Researcher: A tryptophan sits on a loop at this site on a putative pre-16S rRNA nuclease from Chloroflexota. The target sequence is: MNYPGRIVALDVGTKRIGVAACDPTRTLVRVVGMVPARPIERAITSINRILQDEEAVELVIGLPWTLEGEIGPQAQRVIDFVDQLRPSIYVPITFYDERLTSAEAERLLNERGGFSREDRRNGRVDEIAAGLILEDYLQEARFRTRRLPVEDENLDGE

The starting minibinder, 65 residues long, is: MSEEILRLLKILNKKFKVKVVRKKKNGKDRYFLAVIFNGEKAIRTLHDNKEELLREMRRMIRELQ

Structure prediction before any mutation:
């Protein structure tokens, strides 16, 4: 049985990028870590290395974009980052319009028996947020896009 | 918006809520393909030109069948 392959998810912040990945069966999500967002060349190199190490087949990036297609400043920053990243990677990029708040990540850290100023400064919130993005994406994508394995490149309408 | 994109949108919209947003980057058109579900959640992909967009739309149509 061929597995669908790993997905890596990013929560792109101004200072830090949270990173999560799933296993090849897309059943379990794991926090990979945090990447400093600056300087951007180093961030791109780190992300590319993570994509290679995970053997990722897709990169998912959280994006707060309205259904009308309006791009706020935060969404534009993410799109600009992706424009700089894309030449360096070989996998498709999917944006996922899911707003994750630091409050959800902080709540989960508090449930584990504490959330400190050090956790916030060390980017634990960003890593948790990336994991939450990936978990939600897998739930929605698995439900909405499961198809039979007829993926040959024959075009319909031929 | 090209006639082929509109034709494929009509097919896709029989099963999904799908939109294409055209935006310019450096004087050239590029496209965001959105699949919208559960109200305001969406999965979006970015395509640098019409041919890349059409390739993805045709792939999605094959998966419906």
């Amino acid at each position: 049985m061929n597995y669908p392959g790993r997905i890596v998810a990013l929560d792109v912040g101004t200072k830090r990028i949270g990173v999560a990945a799933c296993d090849p069966t897309r059943t379990l999500v794991r926090v990979v870590g945090m990447v400093p967002a600056r300087p951007i060349e180093r961030a791109i190199t780190s992300i590319n290395r993570i994509l290679q190490d995970e053997e990722a087949v897709e990169l998912v990036i959280g994006l707060p974009w309205t259904l009308e297609g309006e791009i706020g400043p935060q969404a534009q920053r993410v799109i600009d980052f992706v424009d700089q990243l894309r030449p360096s990677i070989y996998v498709p990029i999917t944006f996922y319009d899911e707003r994750l708040t630091s409050a959800e990540a902080e709540r989960l850290l508090n449930e584990r028996g504490g959330f400190s100023r050090e956790d916030r400064r060390n980017g634990r919130v960003d890593e948790i947020a990336a994991g939450l993005i990936l978990e939600d994406y897998l739930q929605e994508a698995r439900f909405r896009t499961r198809r039979l394995p007829v993926e040959d490149e024959n075009l319909d309408g031929e | 918006m090209s006639e082929e994109i509109l034709r494929l949108l009509k097919i896709l919209n029989k099963k999904f809520k799908v939109k294409v947003v055209r935006k310019k980057k450096n004087g050239k058109d590029r496209y965001f393909l959105a699949v919208i579900f559960n109200g305001e959640k969406a999965i979006r992909t970015l395509h640098d030109n019409k041919e890349e967009l059409l390739r993805e739309m045709r792939r999605m149509i094959r998966e419906l069948q």

How do they meet?

Modeller: That tryptophan is Trp65, and the binder rests Phe32 and Arg44 against it. The binder's third strand pairs with the backbone of target Phe95 and Asp97, while salt bridges reach target residues including Asp83, Arg86 and Asp136. Every structure and binding outcome here is a computer prediction rather than a measurement.

Researcher: What does glutamine in place of Lys23, on the binder's first strand, do?

Modeller: It is predicted to bind far more tightly. The lysine only grazes target Gly69 and Ile71, whereas glutamine lies against Ile71 and hydrogen-bonds to Gln76. Binder Val21 also gains contact with target Trp65. A shorter, neutral amide seems to suit this partly hydrophobic spot. This becomes the template, the best design so far, on which further mutations are made.

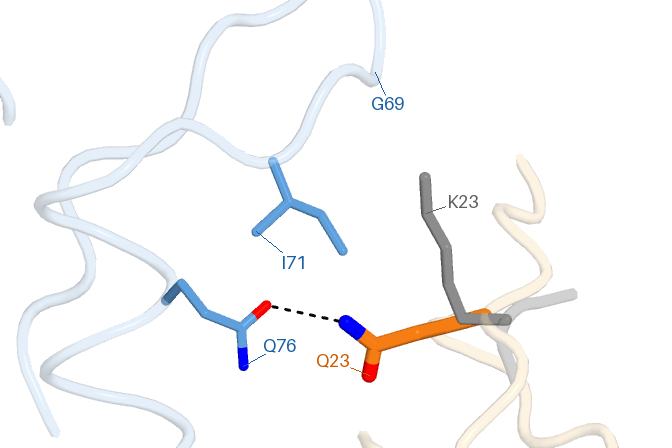
Glutamine in place of Lys23, with the old side chain gray, the new one orange, and target Gly69, Ile71 and Gln76 blue. Each close-up shows one of several predicted models, with close polar atoms joined by dashes; the text follows the consensus of the predictions, so the two can differ.

Researcher: And asparagine in place of both Arg44 and Arg58?

Modeller: That is a far poorer predicted binder, so the template stays. On the third strand, Asn44 keeps the backbone pairing and touches target Trp65 and Phe95. On the second helix, Asn58 loses a salt bridge to target Glu158, and the binder shifts. Losing positive charge near acidic residues may matter, but neither mutation is isolated.

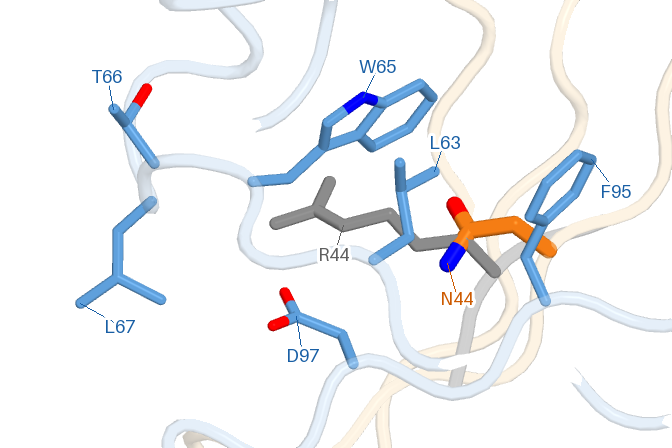
Asparagine in place of Arg44, near target Trp65, Phe95 and Asp97.

Researcher: What about aspartate in place of Phe32, with threonine in place of Lys41?

Modeller: The pair is predicted to be severely damaging. In the template, second-strand Phe32 nestles against target Trp65, Ile71 and Ile79, and loop residue Lys41 forms a salt bridge with target Asp136. The variant cannot be placed reliably, but a charge facing a hydrophobic patch and a lost ion pair are both plausible costs.

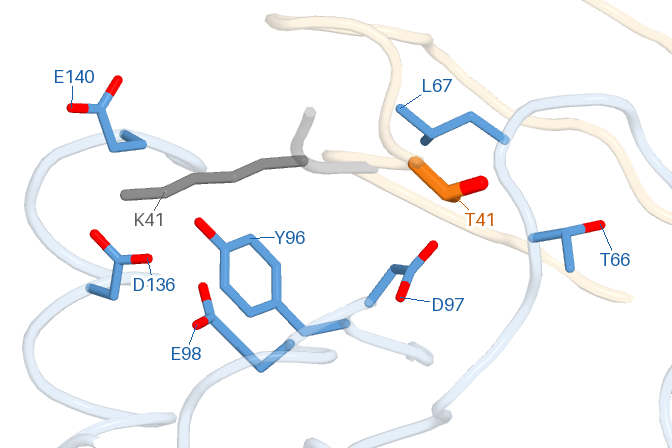
Threonine in place of Lys41, overlaid on the template's pose, with target Tyr96, Asp136 and Glu140.

Researcher: How does tyrosine in place of Ile36 fare?

Modeller: It is predicted to be tolerated, without a gain, and is not kept. This loop position gives up its faint contact with target Leu67. As the binder shifts, its Glu40 gains a salt bridge to Arg99 and its Ala42 a hydrogen bond to Asp97, perhaps offsetting lost packing against target Trp65 and Ile71.

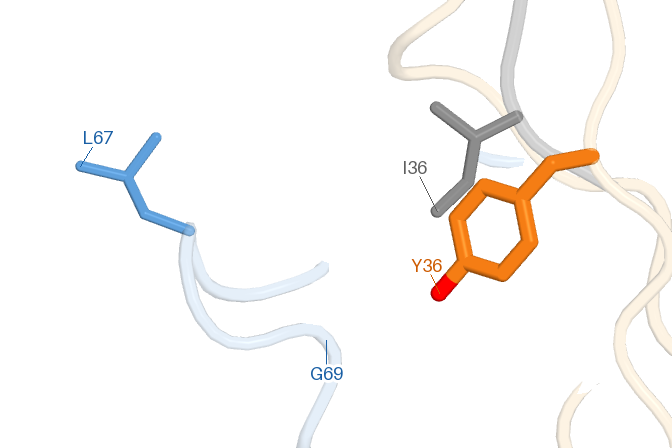
Tyrosine in place of Ile36, beside target Leu67 and Gly69.

Researcher: Tyrosine in place of Val21, together with lysine in place of Phe37?

Modeller: That variant is predicted to bind more weakly. Tyr21 loses valine's contact with target Trp65 and only brushes Gly69, while loop position 37 moves from target Ala141 to Arg144. In the shifted pose, binder Gln23 and Phe32 also lose packing. Thinner coverage around the tryptophan may be responsible, through either mutation.

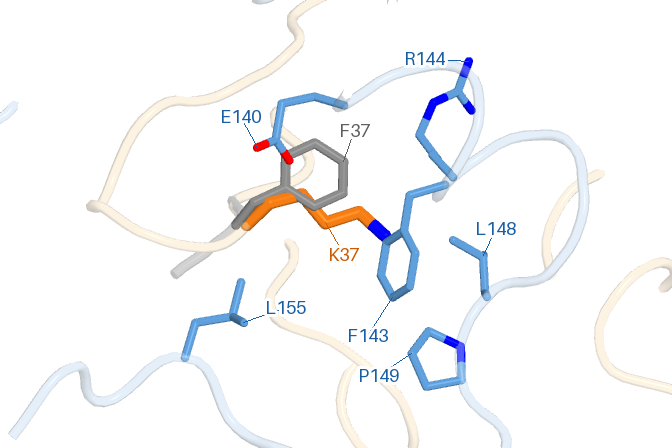
Lysine in place of Phe37, with the old binder overlaid on the new pose, near target Glu140, Phe143 and Arg144.

Researcher: What follows from tyrosine in place of Ile43 and tryptophan in place of Glu63?

Modeller: Predicted binding is much weaker, with no dependable pose. The template's Ile43 fits against target Tyr96, Tyr137 and Ala141, and its helical Glu63 touches Pro149. Tyrosine might be too bulky for that cluster, although the tryptophan could also contribute.

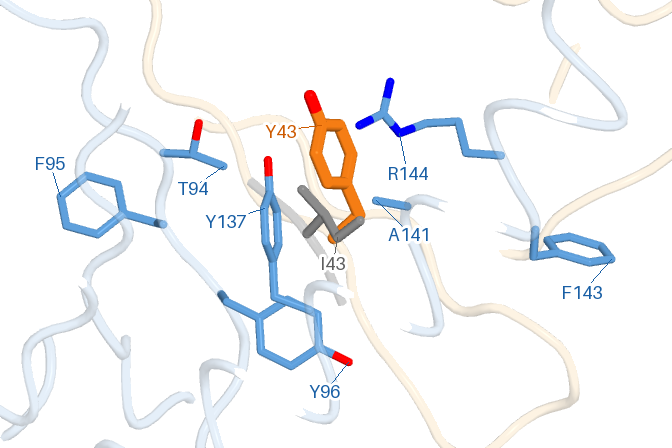
Tyrosine in place of Ile43, among target Tyr96, Tyr137 and Ala141.

Researcher: And leucine in place of Ala42?

Modeller: This step is predicted to be highly damaging. Ala42 pairs backbone to backbone with target Asp97, bringing the chains close. A larger side chain may obstruct that approach, though there is no trustworthy pose to confirm it.

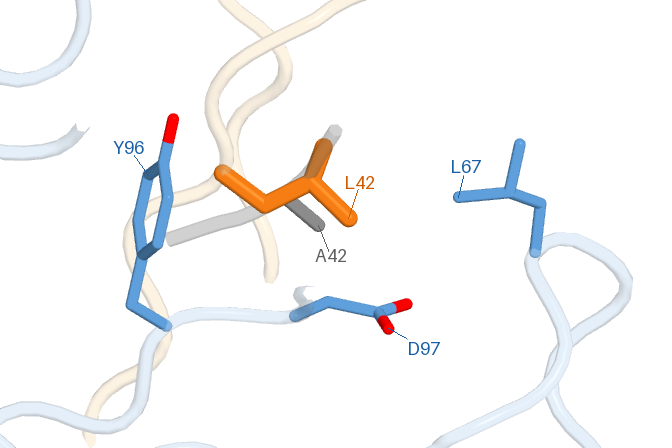
Leucine in place of Ala42, overlaid on the template's pose, with target Leu67, Tyr96 and Asp97.

Researcher: What about tyrosine in place of Lys41?

Modeller: It makes a far poorer predicted binder, whose placement is uncertain. Tyrosine cannot reproduce lysine's salt bridge to target Asp136. The earlier threonine variant also lacks that charge, consistent with this acidic region preferring a positive partner.

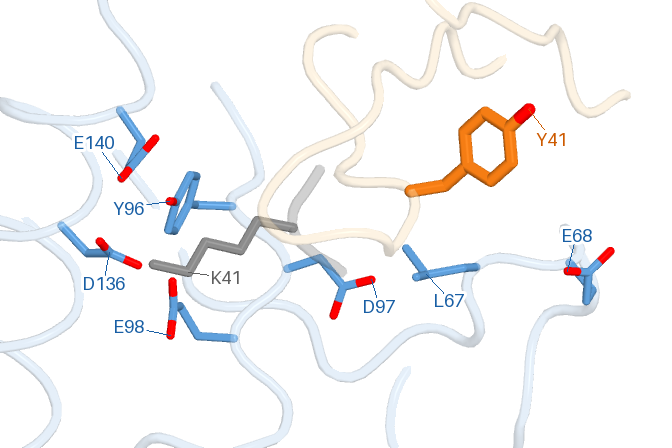
Tyrosine in place of Lys41, overlaid on the template's pose, near target Asp97, Asp136 and Glu140.

Researcher: Alanine in place of Phe32?

Modeller: The design is predicted to bind far more weakly, and no reliable pose emerges. A methyl group presumably cannot span target Trp65, Ile71 and Ile79 as the ring does. Removing the ring is costly even without introducing aspartate's charge.

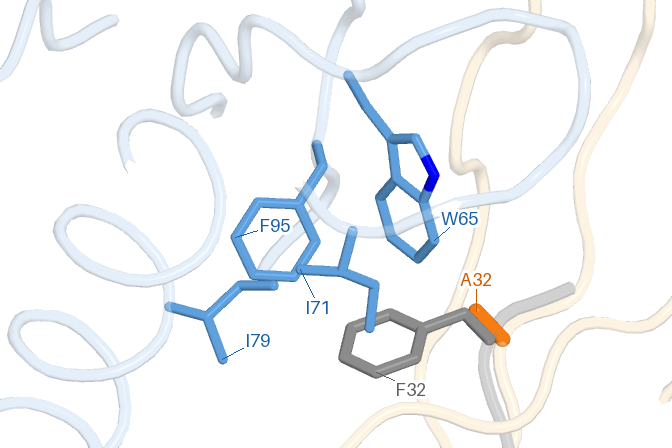
Alanine in place of Phe32, overlaid on the template's pose, with target Trp65, Ile71, Ile79 and Phe95.

Researcher: How about glycine in place of Val21?

Modeller: Predicted binding falls sharply, leaving the pose unresolved. Glycine removes the side chain that meets target Trp65. It also favors strands much less than valine does, so the binder's own sheet may suffer.

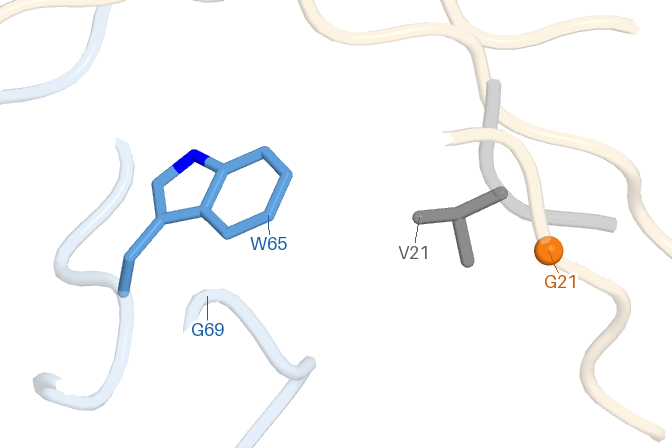
Glycine in place of Val21, beside target Trp65 and Gly69.

Researcher: Suppose tyrosine in place of Lys41 comes with aspartate in place of Glu51?

Modeller: The combination is predicted to be very damaging, again without a credible pose. Binder Glu51, on the second helix, has no consistent target contact. The tyrosine alone already does comparable harm, so the missing bridge to target Asp136 could suffice.

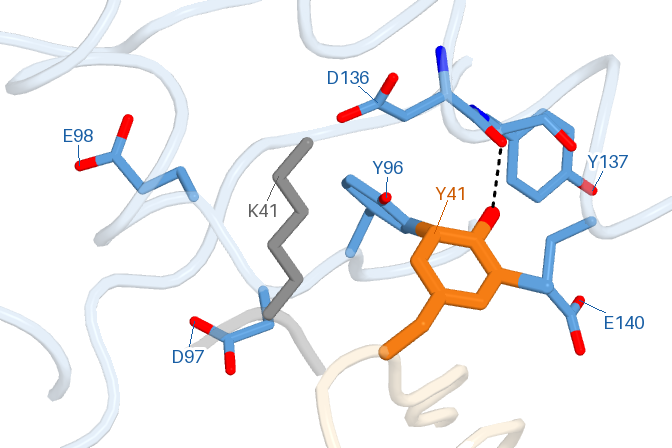
Tyrosine in place of Lys41, with target Tyr96, Asp136 and Tyr137.

Researcher: And isoleucine in place of Glu40, with aspartate in place of Glu56?

Modeller: This is a much poorer predicted binder. Loop residue Glu40 skims target Leu67, Asp97 and Arg99; isoleucine rests against Arg99, while position 56 has no lasting contact either way. The binder shifts and gains contacts with target Leu148 and Phe95, but its Val21 and Phe32 leave Trp65 and its Gln23 leaves Ile71. Those losses may dominate, whichever mutation causes them.

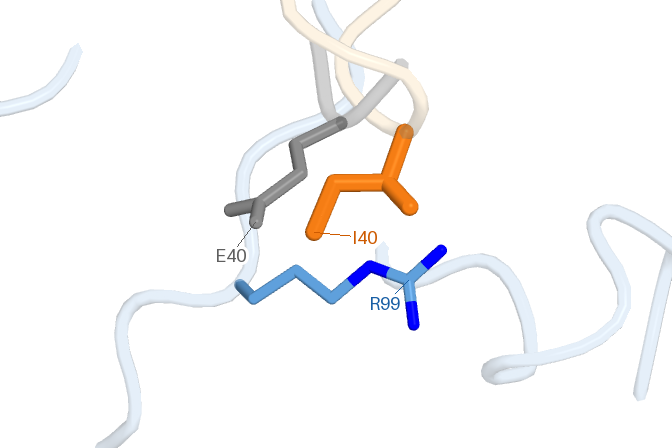
Isoleucine in place of Glu40, with the old binder overlaid on the new pose, beside target Arg99.

Researcher: What does proline in place of Phe37 do?

Modeller: It is predicted to be advantageous, and joins Gln23 in the template. Phenylalanine leans on target Ala141, whereas proline only lightly meets Glu140, Phe143 and Arg144. However, the pose adjusts, bringing binder Lys41 against target Asp97 and binder Ile43 against target Glu140. Proline restricts the backbone, so it may shape the loop to seat its neighbors better.

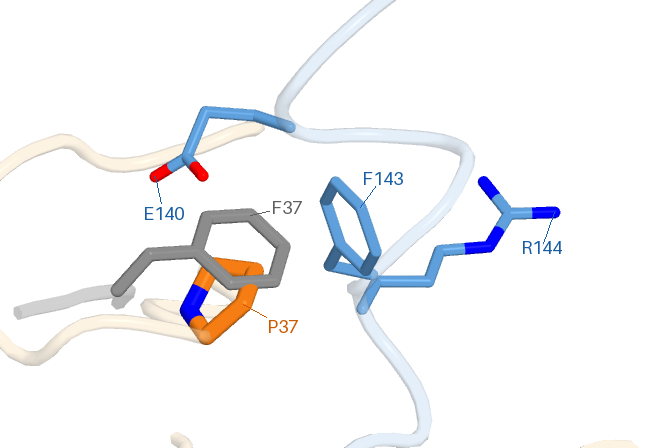
Proline in place of Phe37, with the old binder overlaid on the new pose, near target Glu140, Phe143 and Arg144.

Researcher: Glycine in place of Lys15?

Modeller: Predicted binding is essentially unchanged, and the template keeps lysine. Neither residue at this first-helix position holds a steady target contact here, which may explain the indifference. Binder Phe32 picks up contact with target Ile71 without evident benefit.

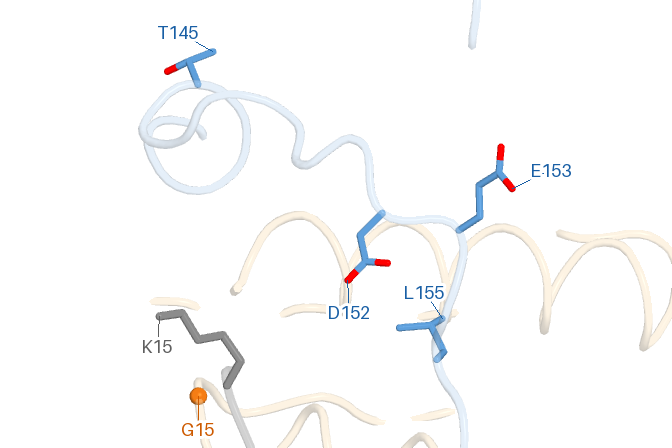
Glycine in place of Lys15, with target Thr145, Asp152, Glu153 and Leu155.

Researcher: What about lysine in place of Arg30, plus tyrosine in place of Pro37?

Modeller: Together they are predicted to be strongly damaging, and the binder has no reliable placement. Its second-strand Arg30 normally pairs with target Asp83, close to the like-charged Arg86. Lysine keeps the charge but alters the geometry, while tyrosine removes proline's constraint. Either could matter.

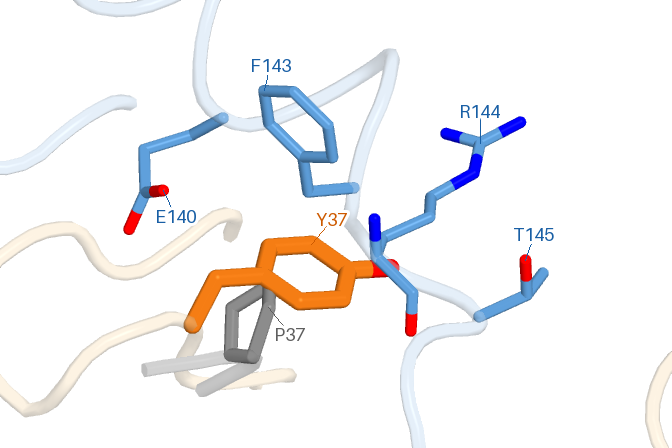
Tyrosine in place of Pro37, overlaid on the template's pose, near target Glu140, Phe143 and Arg144.

Researcher: And serine in place of Gln23?

Modeller: It is predicted to bind much more weakly. The hydrogen bond to target Gln76 disappears, and new contacts elsewhere with target Phe95 and Asp97 do not compensate. With lysine also poorer here, the position appears to need glutamine's particular reach and amide group.

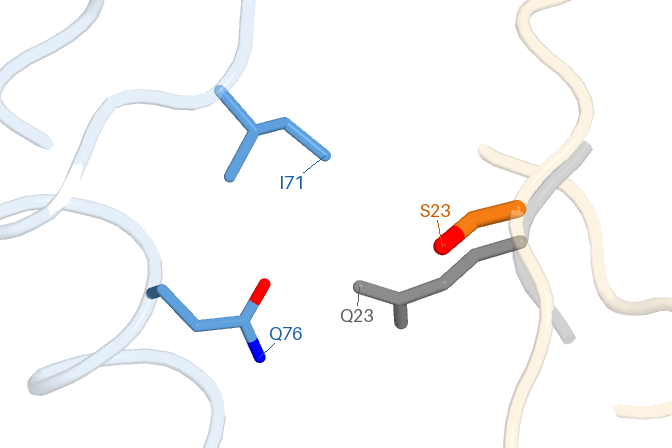
Serine in place of Gln23, beside target Ile71 and Gln76.

Researcher: How does arginine in place of Phe16 fare?

Modeller: It is a poorer predicted binder. This loop position trades a glancing contact with target Arg144 for one with Leu148. Elsewhere, the binder loses contacts with target Leu67 and Glu140 but gains others with Ile71, Phe95 and Phe143. That mixed exchange does not clearly explain the result.

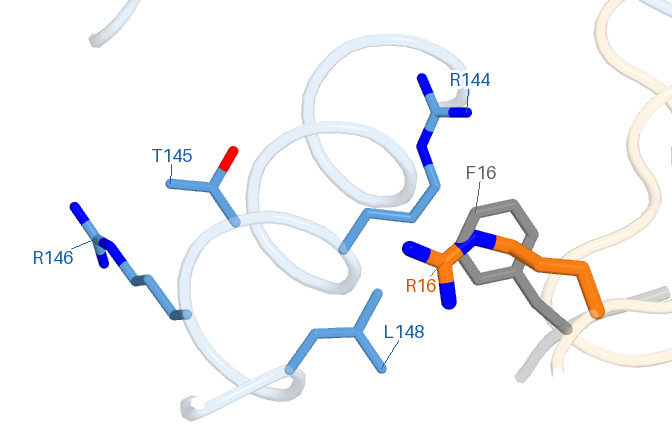
Arginine in place of Phe16, near target Arg144, Arg146 and Leu148.

Researcher: What about isoleucine in place of both Phe16 and Arg44?

Modeller: This step is predicted to tighten binding, and both mutations enter the template. Ile16 merely grazes target Leu155. Ile44 gives up arginine's hydrogen bond to the target Trp65 backbone, but retains the strand pairing and lies against both Trp65 and Phe95. The binder shifts, with its Val21 and Phe32 gaining Ile71 and its Ala34 gaining Trp65. Asparagine touches the same aromatic pair in a much poorer variant, so isoleucine's hydrophobic, strand-favoring character may help, though both cases involve a second mutation.

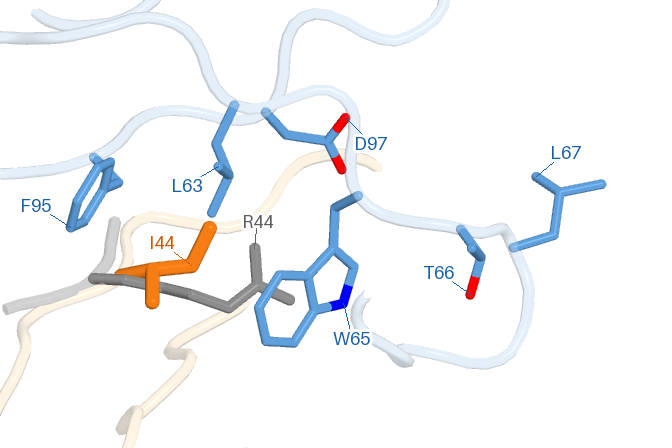
Isoleucine in place of Arg44, among target Leu63, Trp65, Phe95 and Asp97.

Researcher: Glutamate in place of Lys50?

Modeller: The charge reversal is predicted to be tolerated, with no real change, and is not carried forward. Neither side chain on the second helix steadily engages the target. Binder Ala34 loses its contact with target Trp65 at no apparent cost.

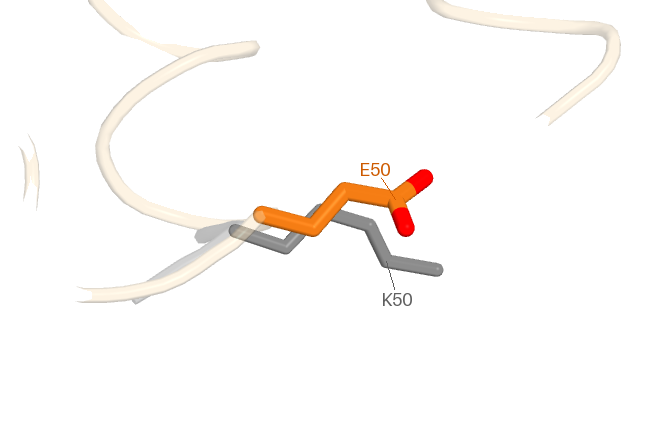
Glutamate in place of Lys50, with no target residue close enough to draw.

Researcher: Which design ranks highest overall?

Modeller: The one carrying Ile16, Gln23, Pro37 and Ile44, a far better predicted binder than the start, with a confidently modelled interface. Its sequence is: MSEEILRLLKILNKKIKVKVVRQKKNGKDRYFLAVIPNGEKAIITLHDNKEELLREMRRMIRELQ

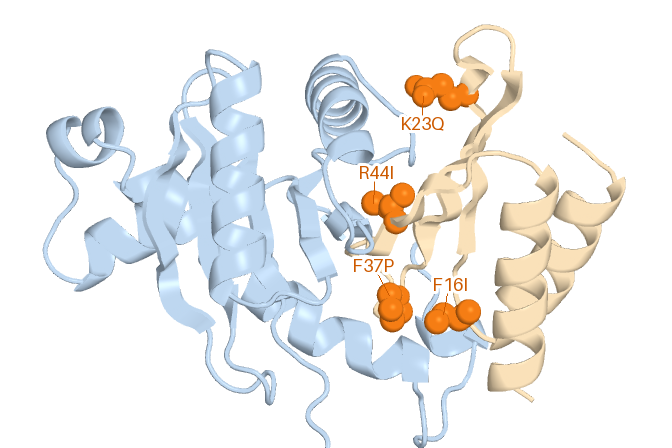
The final complex, with the target pale blue, the binder pale orange, and side chains that differ from the start as orange spheres.

Researcher: What does this target want from a binder?

Modeller: The predictions favor a strand paired with target Phe95 and Asp97, with small alanine at binder position 42 and isoleucines at 43 and 44, although the evidence for those isoleucines comes from paired mutations. They favor hydrophobic cover over target Trp65, Ile71 and Ile79, notably from binder Val21 and Phe32.

Around that core, they favor glutamine at 23 to reach target Gln76, lysine at 41 to meet target Asp136, and proline at 37 in the loop. Binder Lys25 and Arg30 retain salt bridges to target Asp83, as binder Asp48 does to target Arg86, though their individual value is untested.

The changes to avoid, by these predictions, are stripping the side chains at 21 or 32, shortening 23 to serine, adding bulk at 42, removing the positive charge at 41, and placing arginine at 16.